# Side-chain changes in an antibody Fv modelled against Sphingomonas PhoU

The starting design is an antibody Fv that lies across a largely helical target, the phosphate transport system regulatory protein PhoU from Sphingomonas (possibly just one domain of it). All structures here are predictions, and the effects on binding are calculated from them rather than measured.

Target sequence: MTDDPLLLRLGQELDYARRMLDAMGDDLCSDPAVVMRHETALQTVDIAGQMLGHIATVIRSSRREEAVELIGMGDLKARLTRRSLG

Starting design: VH: EVQLVESGGGLVQPGGSLRLSCAASGFVLRVFVIHWVRQAPGKGLEWVAGIDPKDGSTYYADSVKGRFTISADTSKNTAYLQMNSLRAEDTAVYYCARSKSLKSEPLKYWGQGTLVTVSS VL: DIQMTQSPSSLSASVGDRVTITCRASQFIDLQSLAWYQQKPGKAPKLLIYGASLLQSGVPSRFSGSGSGTDFTLTISSLQPEDFATYYCQQSYSTPRTFGQGTKVEIK

Modelled complex:
Amino acid sequence: MTDDPLLLRLGQELDYARRMLDAMGDDLCSDPAVVMRHETALQTVDIAGQMLGHIATVIRSSRREEAVELIGMGDLKARLTRRSLG
Amino acid sequence: EVQLVESGGGLVQPGGSLRLSCAASGFVLRVFVIHWVRQAPGKGLEWVAGIDPKDGSTYYADSVKGRFTISADTSKNTAYLQMNSLRAEDTAVYYCARSKSLKSEPLKYWGQGTLVTVSS
Amino acid sequence: DIQMTQSPSSLSASVGDRVTITCRASQFIDLQSLAWYQQKPGKAPKLLIYGASLLQSGVPSRFSGSGSGTDFTLTISSLQPEDFATYYCQQSYSTPRTFGQGTKVEIK
């Protein structure tokens, strides 16, 4: 893990945000009417939570490029390895 | 409150069949992946089967493929494991468990398990 | 299939000891795919750590997880009497999901 206290705190905030999204998803998925109408949106919440978790791991890593290569989410990995920010 | 309750375990002879149920409450079963995990007496945990609600796909460990069938009934909020051609090595406590996706997510919620004993 | 190998298979330690359990995957896996579970006799497993290092809600802070690639570690910083249990790692990177063989922790 990195020695930078700010990067460690940023990673913790990303994990906290992930847990908030997880809790929201669990609550919404307890209602069949919400699931019926909004299944794609609920899947988006889950995907966003997973992205936050991966980003938090990368930010806290002392070897960030190596951490990116281990990401199993292909689209996220591709975006984090691009040469340009666009 | 999220709960999973297994039922249907019991004593069965080799070659016999059983159907296990996993009744879910506190969440809509169709949007989560349901897994069966078993544990033989005194042994470790073995993943057995999973059902992915996105497309209804089913997945099996090689040890049970062709003999076991996982399914779900969304109207009853219940998952099932149909076990056919049972063998002595299928003797175990069977747990159902829930994850958000088939891959990359933990088994956060577990039932209490139901015992299946395959013996002559 | 990805094999998960835990070490040690069992250990005995005193209350207050630092305990370390290792888990090795037969190939590289991403960090989000590694979880640790605690199981007490007669009970269902309980999630302790997910994403290799993230503490599940309600789990005491003496538990921590680390590692990457193929080598992962669960640490109990100060062993308590209630930590008598068997611990399992699990990968969810590929199907079938696989568990380590388990590590039984006994309190002296």

Numbering runs sequentially along each chain. Heavy-chain CDR-H1 lies over target C29 to V35, and its R30 pairs with target E39. In CDR-H3, heavy-chain R98 and K108 form salt bridges with target D26, K100 with target D22, and E105 with target R18. Light-chain CDR-L1 runs along target G53, H54, T57 and L70 to G72, while CDR-L2 meets target D15 and R19.

## CDR-H3 and the target's acidic residues

Heavy-chain K100P is predicted to impair binding. The lysine packs against target D22 and D46 and forms a salt bridge with D22, whereas the proline variant has no reliable placement on the target. Proline removes the charge and restricts the loop's backbone, and either could matter.

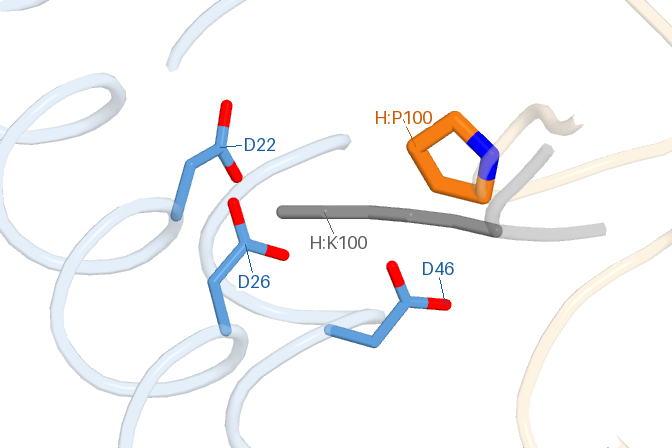
Heavy-chain K100P near target D22, D26 and D46, with the old side chain gray, the new one orange and target residues blue. These views use one predicted model apiece and draw its polar contacts as dashes; the text follows the consensus of the predictions, so the two can differ.

Heavy-chain Y109S is predicted to be neutral. The tyrosine only grazes target D26, and serine makes no lasting contact, so there is probably little to lose. Elsewhere, light-chain Y50 gains a hydrogen bond to target D22 as heavy-chain K100 stops packing there. The working design, meaning the best so far, is still the starting one.

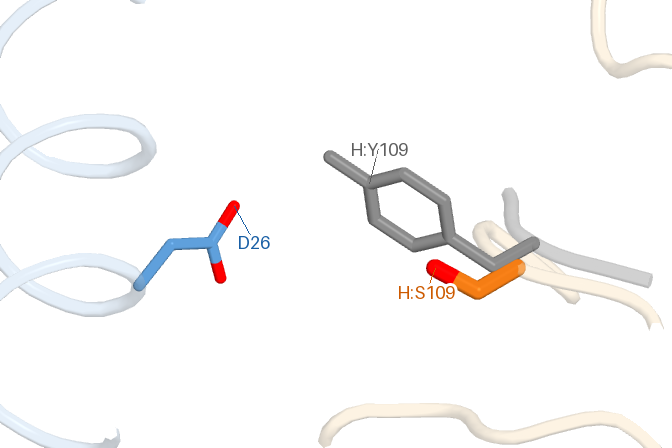
Heavy-chain Y109S beside target D26.

## CDR-H1 and the light-chain loops

A variant with heavy-chain G26D and V28L plus light-chain Y50Q is predicted to be harmful. Heavy-chain G26 just brushes target S30, but V28 makes a backbone hydrogen bond with target C29 and packs on C29, S30, P32 and V35. Light-chain Y50 rests against target R18. The variant's pose is uncertain, so the new contacts are unknown and no single change can be blamed.

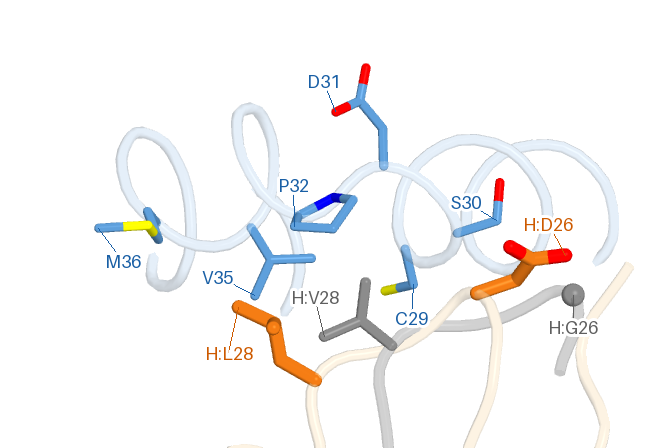
Heavy-chain V28L and G26D near target C29, S30, P32 and V35.

With heavy-chain V28W, V31L and F32L together, predicted affinity falls. All three original residues contact target C29, and both valines also reach target V35. The replacements are still hydrophobic, yet no dependable pose emerges, which suggests that this patch needs the right shape as well as nonpolar chemistry.

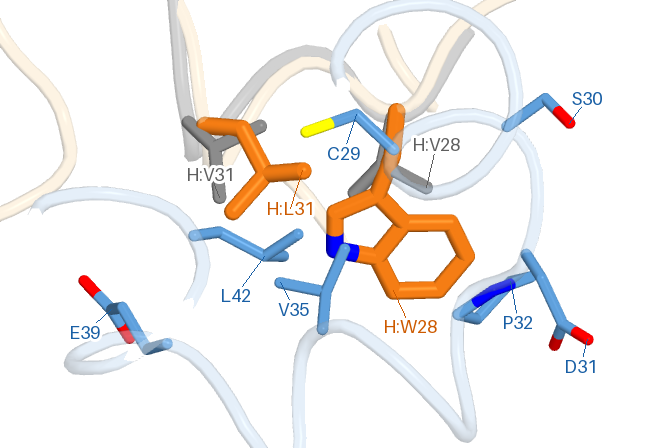
Heavy-chain V28W and V31L near target C29, P32 and V35, with the variant laid onto the earlier design's pose.

Light-chain I29L, in CDR-L1, is predicted to be beneficial. Either side chain only skims target L70, and heavy-chain V31 actually loses its packing on target V35, so the contacts do not explain the gain. Moving the side chain's branch point may subtly alter how the loop sits. I29L enters the working design.

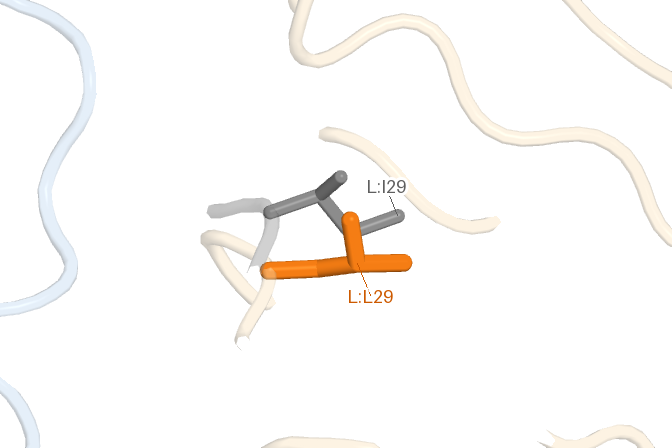
Light-chain I29L, with no target residue close enough to be drawn.

Combining heavy-chain F32P and S101T with light-chain L54W is predicted to be strongly deleterious. Beforehand, heavy-chain F32 packs on target C29, heavy-chain S101 grazes target Q50, and light-chain L54 packs on target D15. Afterward the Fv cannot be placed with confidence. Proline could distort CDR-H1, or tryptophan could be too bulky, but this variant cannot separate those possibilities.

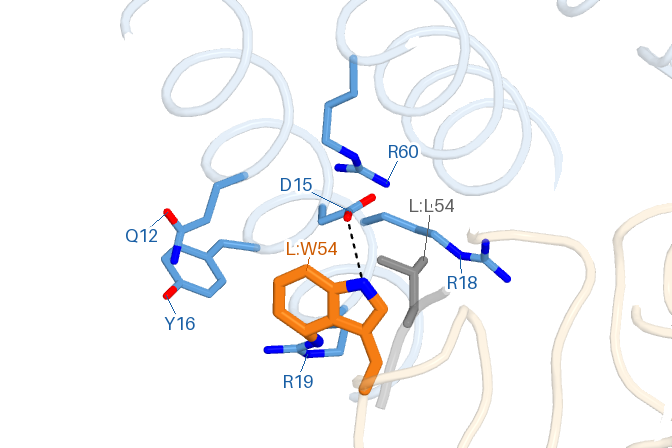
Light-chain L54W near target Q12, D15, R18 and R19.

Heavy-chain F27I is predicted to be harmless, though no improvement, and is not kept. Phenylalanine lightly touches target C29 and S30, and isoleucine only C29. Other heavy-chain residues pick up contacts: V31 with target Q43, K100 a salt bridge with target D46, and S101 a hydrogen bond with target Q50. Extra contacts evidently need not improve a prediction.

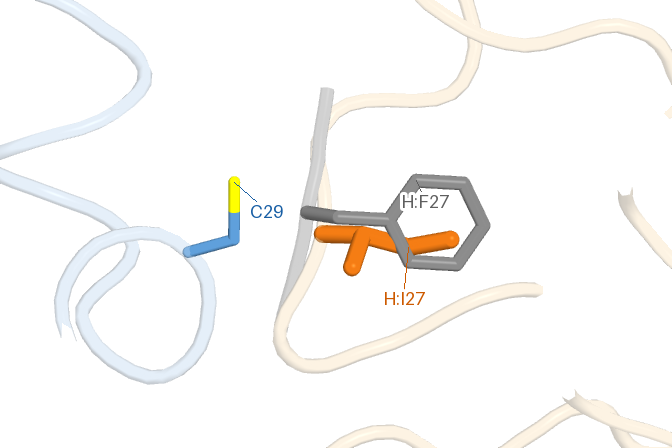
Heavy-chain F27I beside target C29, with the old binder laid onto the new pose.

Predicted affinity falls sharply with heavy-chain V31N plus light-chain F28D and Y93L. Heavy-chain V31 packs on target C29 and light-chain F28 on target L70, while light-chain Y93 brushes target L70 and G72. The variant has no trustworthy pose. Putting polar groups into hydrophobic contacts at both ends of the interface is a plausible cause, though the changes are not tested separately.

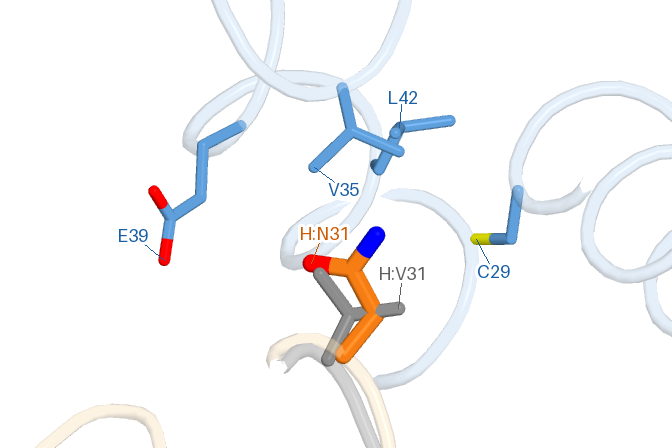
Heavy-chain V31N near target C29, V35 and E39, with the variant laid onto the earlier design's pose.

## CDR-H3 and the light-chain contact surface

Heavy-chain Y109R with light-chain D30H and L31I is predicted to impair binding. The arginine finds no stable contact, despite target D26 nearby. Light-chain H30 keeps the aspartate's packing on target L70 and hydrogen bond to the G72 backbone, and adds an L70 backbone bond and packing on I71 and G72. Light-chain I31 still meets target T57. However, light-chain Q32 loses its hydrogen bonds to target R18 and the G53 backbone, along with its G53 packing, which may outweigh those gains.

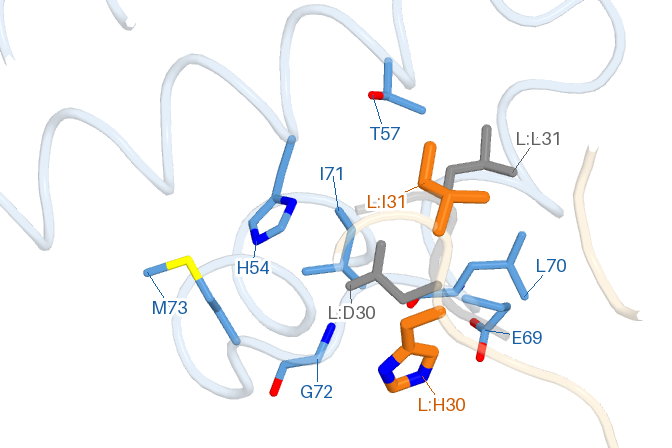
Light-chain D30H and L31I near target T57, L70, I71 and G72.

The heavy-chain combination G26A, R98D and S101D is predicted to be deleterious. Heavy-chain G26 and S101 only graze target S30 and Q50, respectively, but R98 forms a salt bridge with target D26. No reliable pose remains. Charge repulsion is a reasonable suspect, since the variant removes a positive charge and adds aspartates opposite an acidic surface.

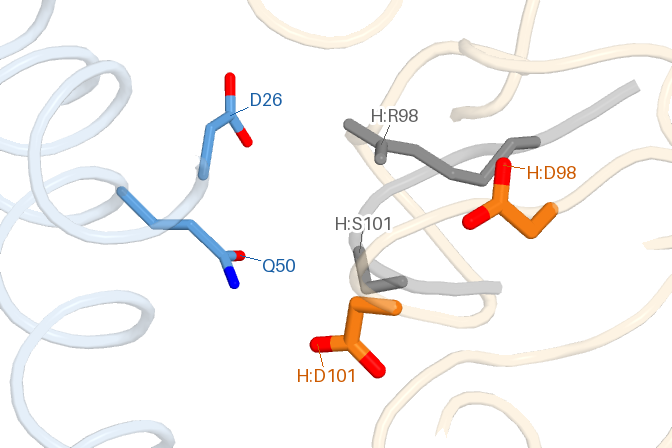
Heavy-chain S101D and R98D near target Q50 and D26.

Light-chain L54F, in CDR-L2, is predicted to improve binding greatly. Leucine packs only on target D15, whereas phenylalanine reaches target G11, Q12, D15, A56, T57 and R60. The flat ring seems to fill a space between helices, where the target's small glycine and alanine leave room.

Light-chain Y50 also gains a hydrogen bond to target D15, and heavy-chain K100 a salt bridge to target D46. Light-chain Q32 gives up hydrogen bonds to target T57 and the G53 backbone but now packs on T57. L54F joins I29L in the working design.

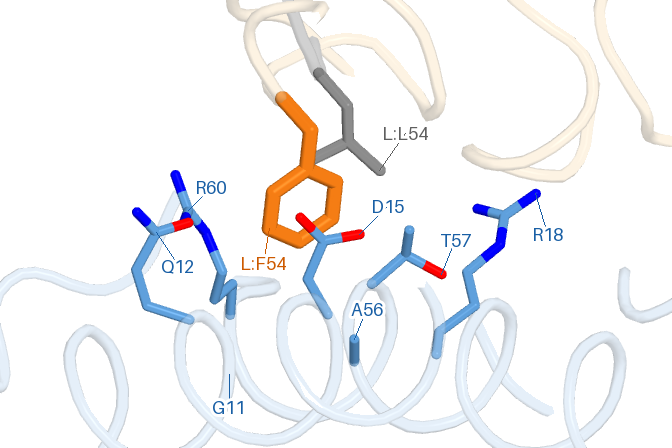
Light-chain L54F among target G11, Q12, D15, A56, T57 and R60.

Heavy-chain S104N, in CDR-H3, leaves predicted affinity about level. Asparagine packs on target H54, which serine hardly reaches, and light-chain D30 gains a hydrogen bond to the same histidine. These additions apparently contribute little overall, and the serine stays.

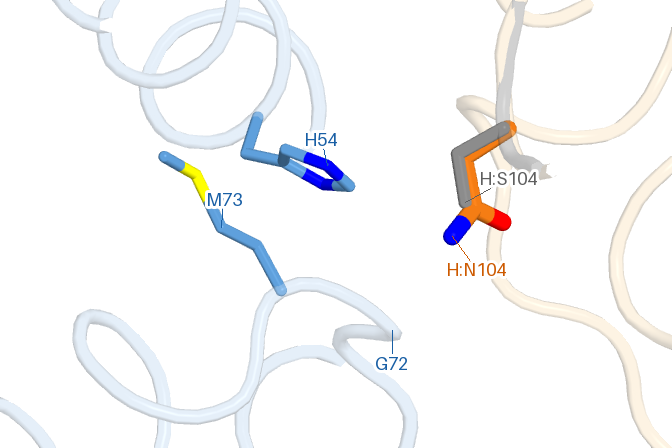
Heavy-chain S104N near target H54, G72 and M73.

Light-chain Y93D, in CDR-L3, is predicted to be neutral. In the working design the tyrosine hydrogen-bonds to the backbone of target L70, while aspartate has no persistent contact. Light-chain F28 gains packing on target E66, so the lost bond is perhaps either minor or compensated. The change is not carried forward.

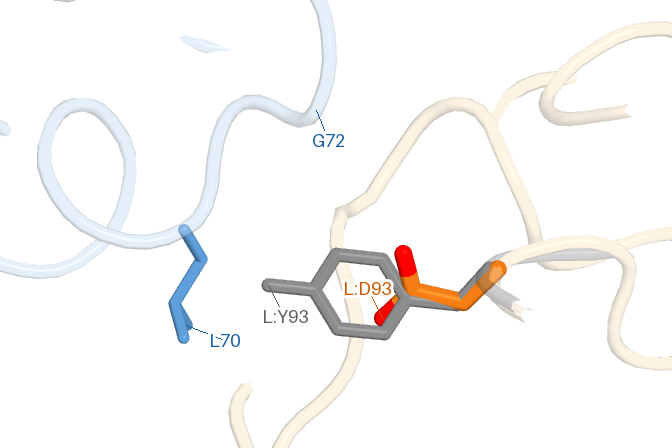
Light-chain Y93D near target L70 and G72.

Light-chain L31Q is predicted to be very harmful. Both side chains pack on target T57, but their neighbors shift: light-chain F54 loses target Q12, light-chain Q32 trades packing on T57 for a hydrogen bond, and heavy-chain K100 loses its salt bridge to target D46. Heavy-chain V31 gains contact with target E39. Leucine's nonpolar shape may support the packing around T57 in a way that a flexible amide cannot.

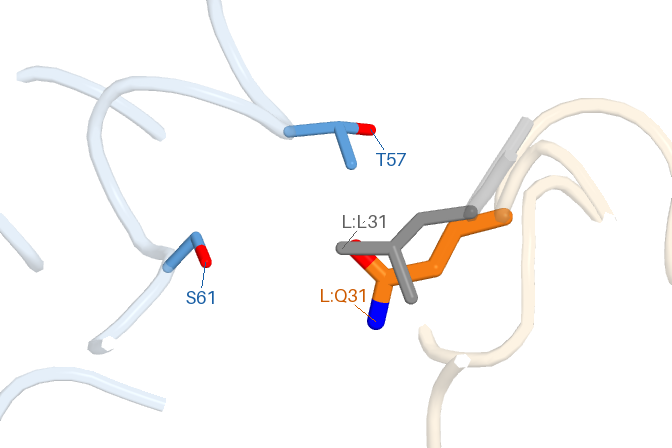
Light-chain L31Q beside target T57 and S61.

## The two ends of the interface

Heavy-chain R30H, F32S and Y109F together are predicted to impair binding severely. Histidine barely reaches target E39, where arginine forms a salt bridge, and serine gives up phenylalanine's packing on target C29. Heavy-chain F109 loses the tyrosine's faint contact with target D26. Since heavy-chain Y109S is neutral in the earlier prediction, the CDR-H1 changes are the likelier causes, though neither is isolated.

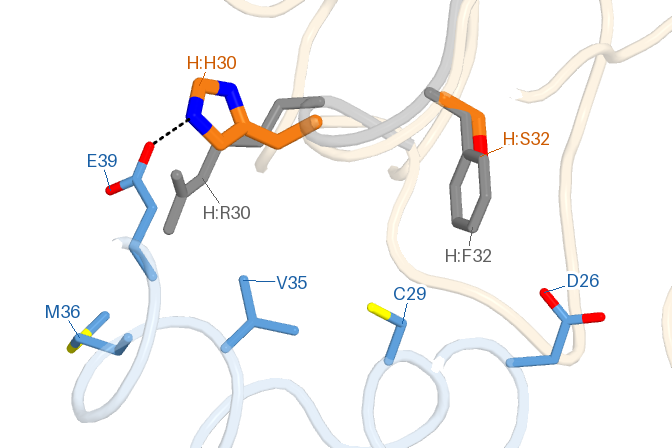
Heavy-chain R30H and F32S near target C29, V35 and E39.

With light-chain Y93W, predicted affinity falls. Tryptophan packs on target L70, I71 and G72 but lacks the tyrosine's hydrogen bond to the L70 backbone. Aspartate also loses that bond with no predicted penalty, so the trouble more probably lies in fitting the larger ring against this target loop.

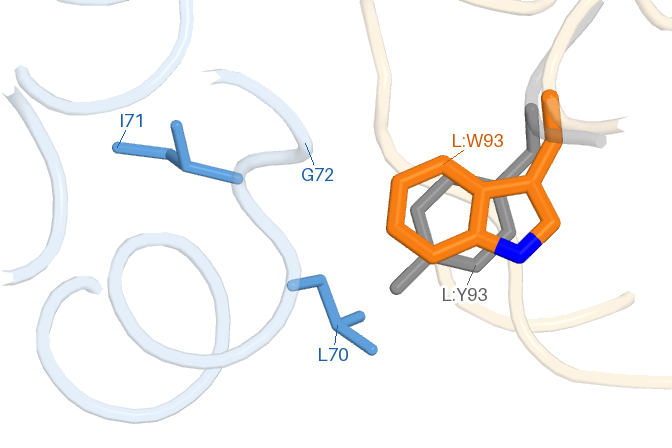
Light-chain Y93W against target L70, I71 and G72.

Heavy-chain F27L is predicted to be highly deleterious. Leucine grazes target C29 and S30 just as phenylalanine does, while heavy-chain V28 gains packing on C29 and heavy-chain K108 a salt bridge to target D26. These contacts offer no explanation. Isoleucine is tolerated here, albeit in an earlier working design, so loss of the ring alone is not a convincing reason either.

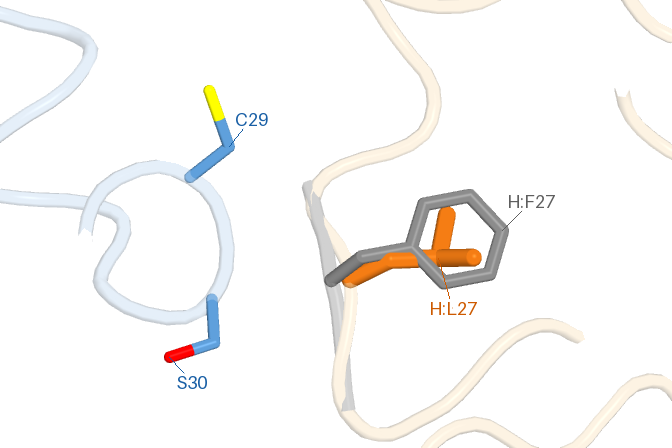
Heavy-chain F27L beside target C29 and S30.

Heavy-chain K54R with light-chain F28M and R97W is predicted to be helpful. In CDR-H2, arginine just reaches target E39 and D46, where lysine has no regular contact. Light-chain M28 keeps the phenylalanine's packing on target L70 and extends to E66, perhaps through its flexibility. Light-chain position 97 has no steady target contact before or after.

Elsewhere, heavy-chain V31 and K100 gain packing on target E39 and D46, respectively. Light-chain Q32 regains its hydrogen bond to the target's G53 backbone, while light-chain D30 loses its bond to the G72 backbone. All three changes are kept, and the credit belongs to the set.

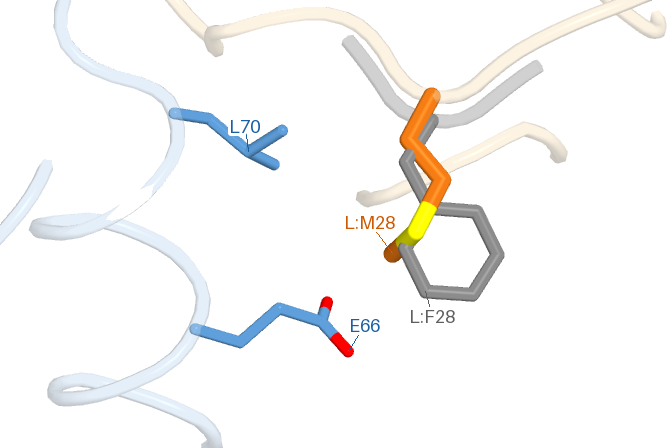
Light-chain F28M beside target E66 and L70.

## What this target wants from a binder

The best design overall carries heavy-chain K54R and light-chain F28M, I29L, L54F and R97W. Its modelled interface is confident, and its predicted binding is far better than that of the starting design.

Final design: VH: EVQLVESGGGLVQPGGSLRLSCAASGFVLRVFVIHWVRQAPGKGLEWVAGIDPRDGSTYYADSVKGRFTISADTSKNTAYLQMNSLRAEDTAVYYCARSKSLKSEPLKYWGQGTLVTVSS VL: DIQMTQSPSSLSASVGDRVTITCRASQMLDLQSLAWYQQKPGKAPKLLIYGASFLQSGVPSRFSGSGSGTDFTLTISSLQPEDFATYYCQQSYSTPWTFGQGTKVEIK

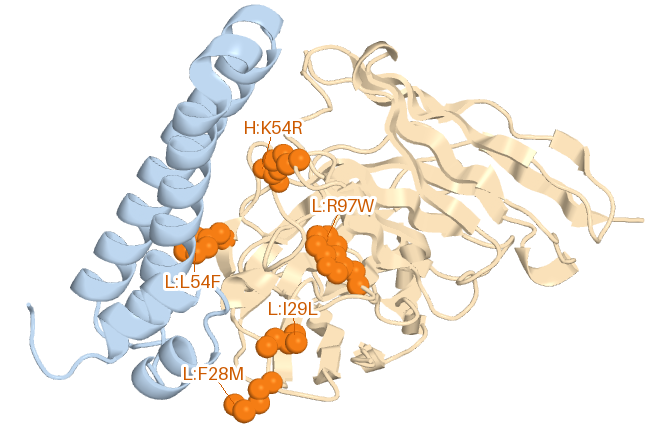
The whole final complex, with the target pale blue, the binder pale orange and side chains that differ from the start as orange spheres.

On the light chain, the predictions most clearly favor phenylalanine at 54, spanning the target helices that carry D15 and T57. They favor leucine at 29 and 31, and a hydrophobic residue at 28 against target L70. Light-chain Q32 and Y50 supply hydrogen bonds to target R18, the G53 backbone and D15.

On the heavy chain, they favor keeping V28, V31 and F32 around target C29, with positive residues facing the target's acids: R30 to E39, R98 to D26 and K100 to D22. Heavy-chain E105 complements target R18, although it also sits near the like-charged target D46. Apart from K100, the support for these positions comes from contacts or grouped changes.

The predictions argue against heavy-chain K100P and F27L, and against light-chain L31Q and Y93W. Less directly, they discourage adding acids to CDR-H3 or reshaping the hydrophobic CDR-H1 patch. Added contacts alone are a poor guide, so judge each change by the whole predicted interface.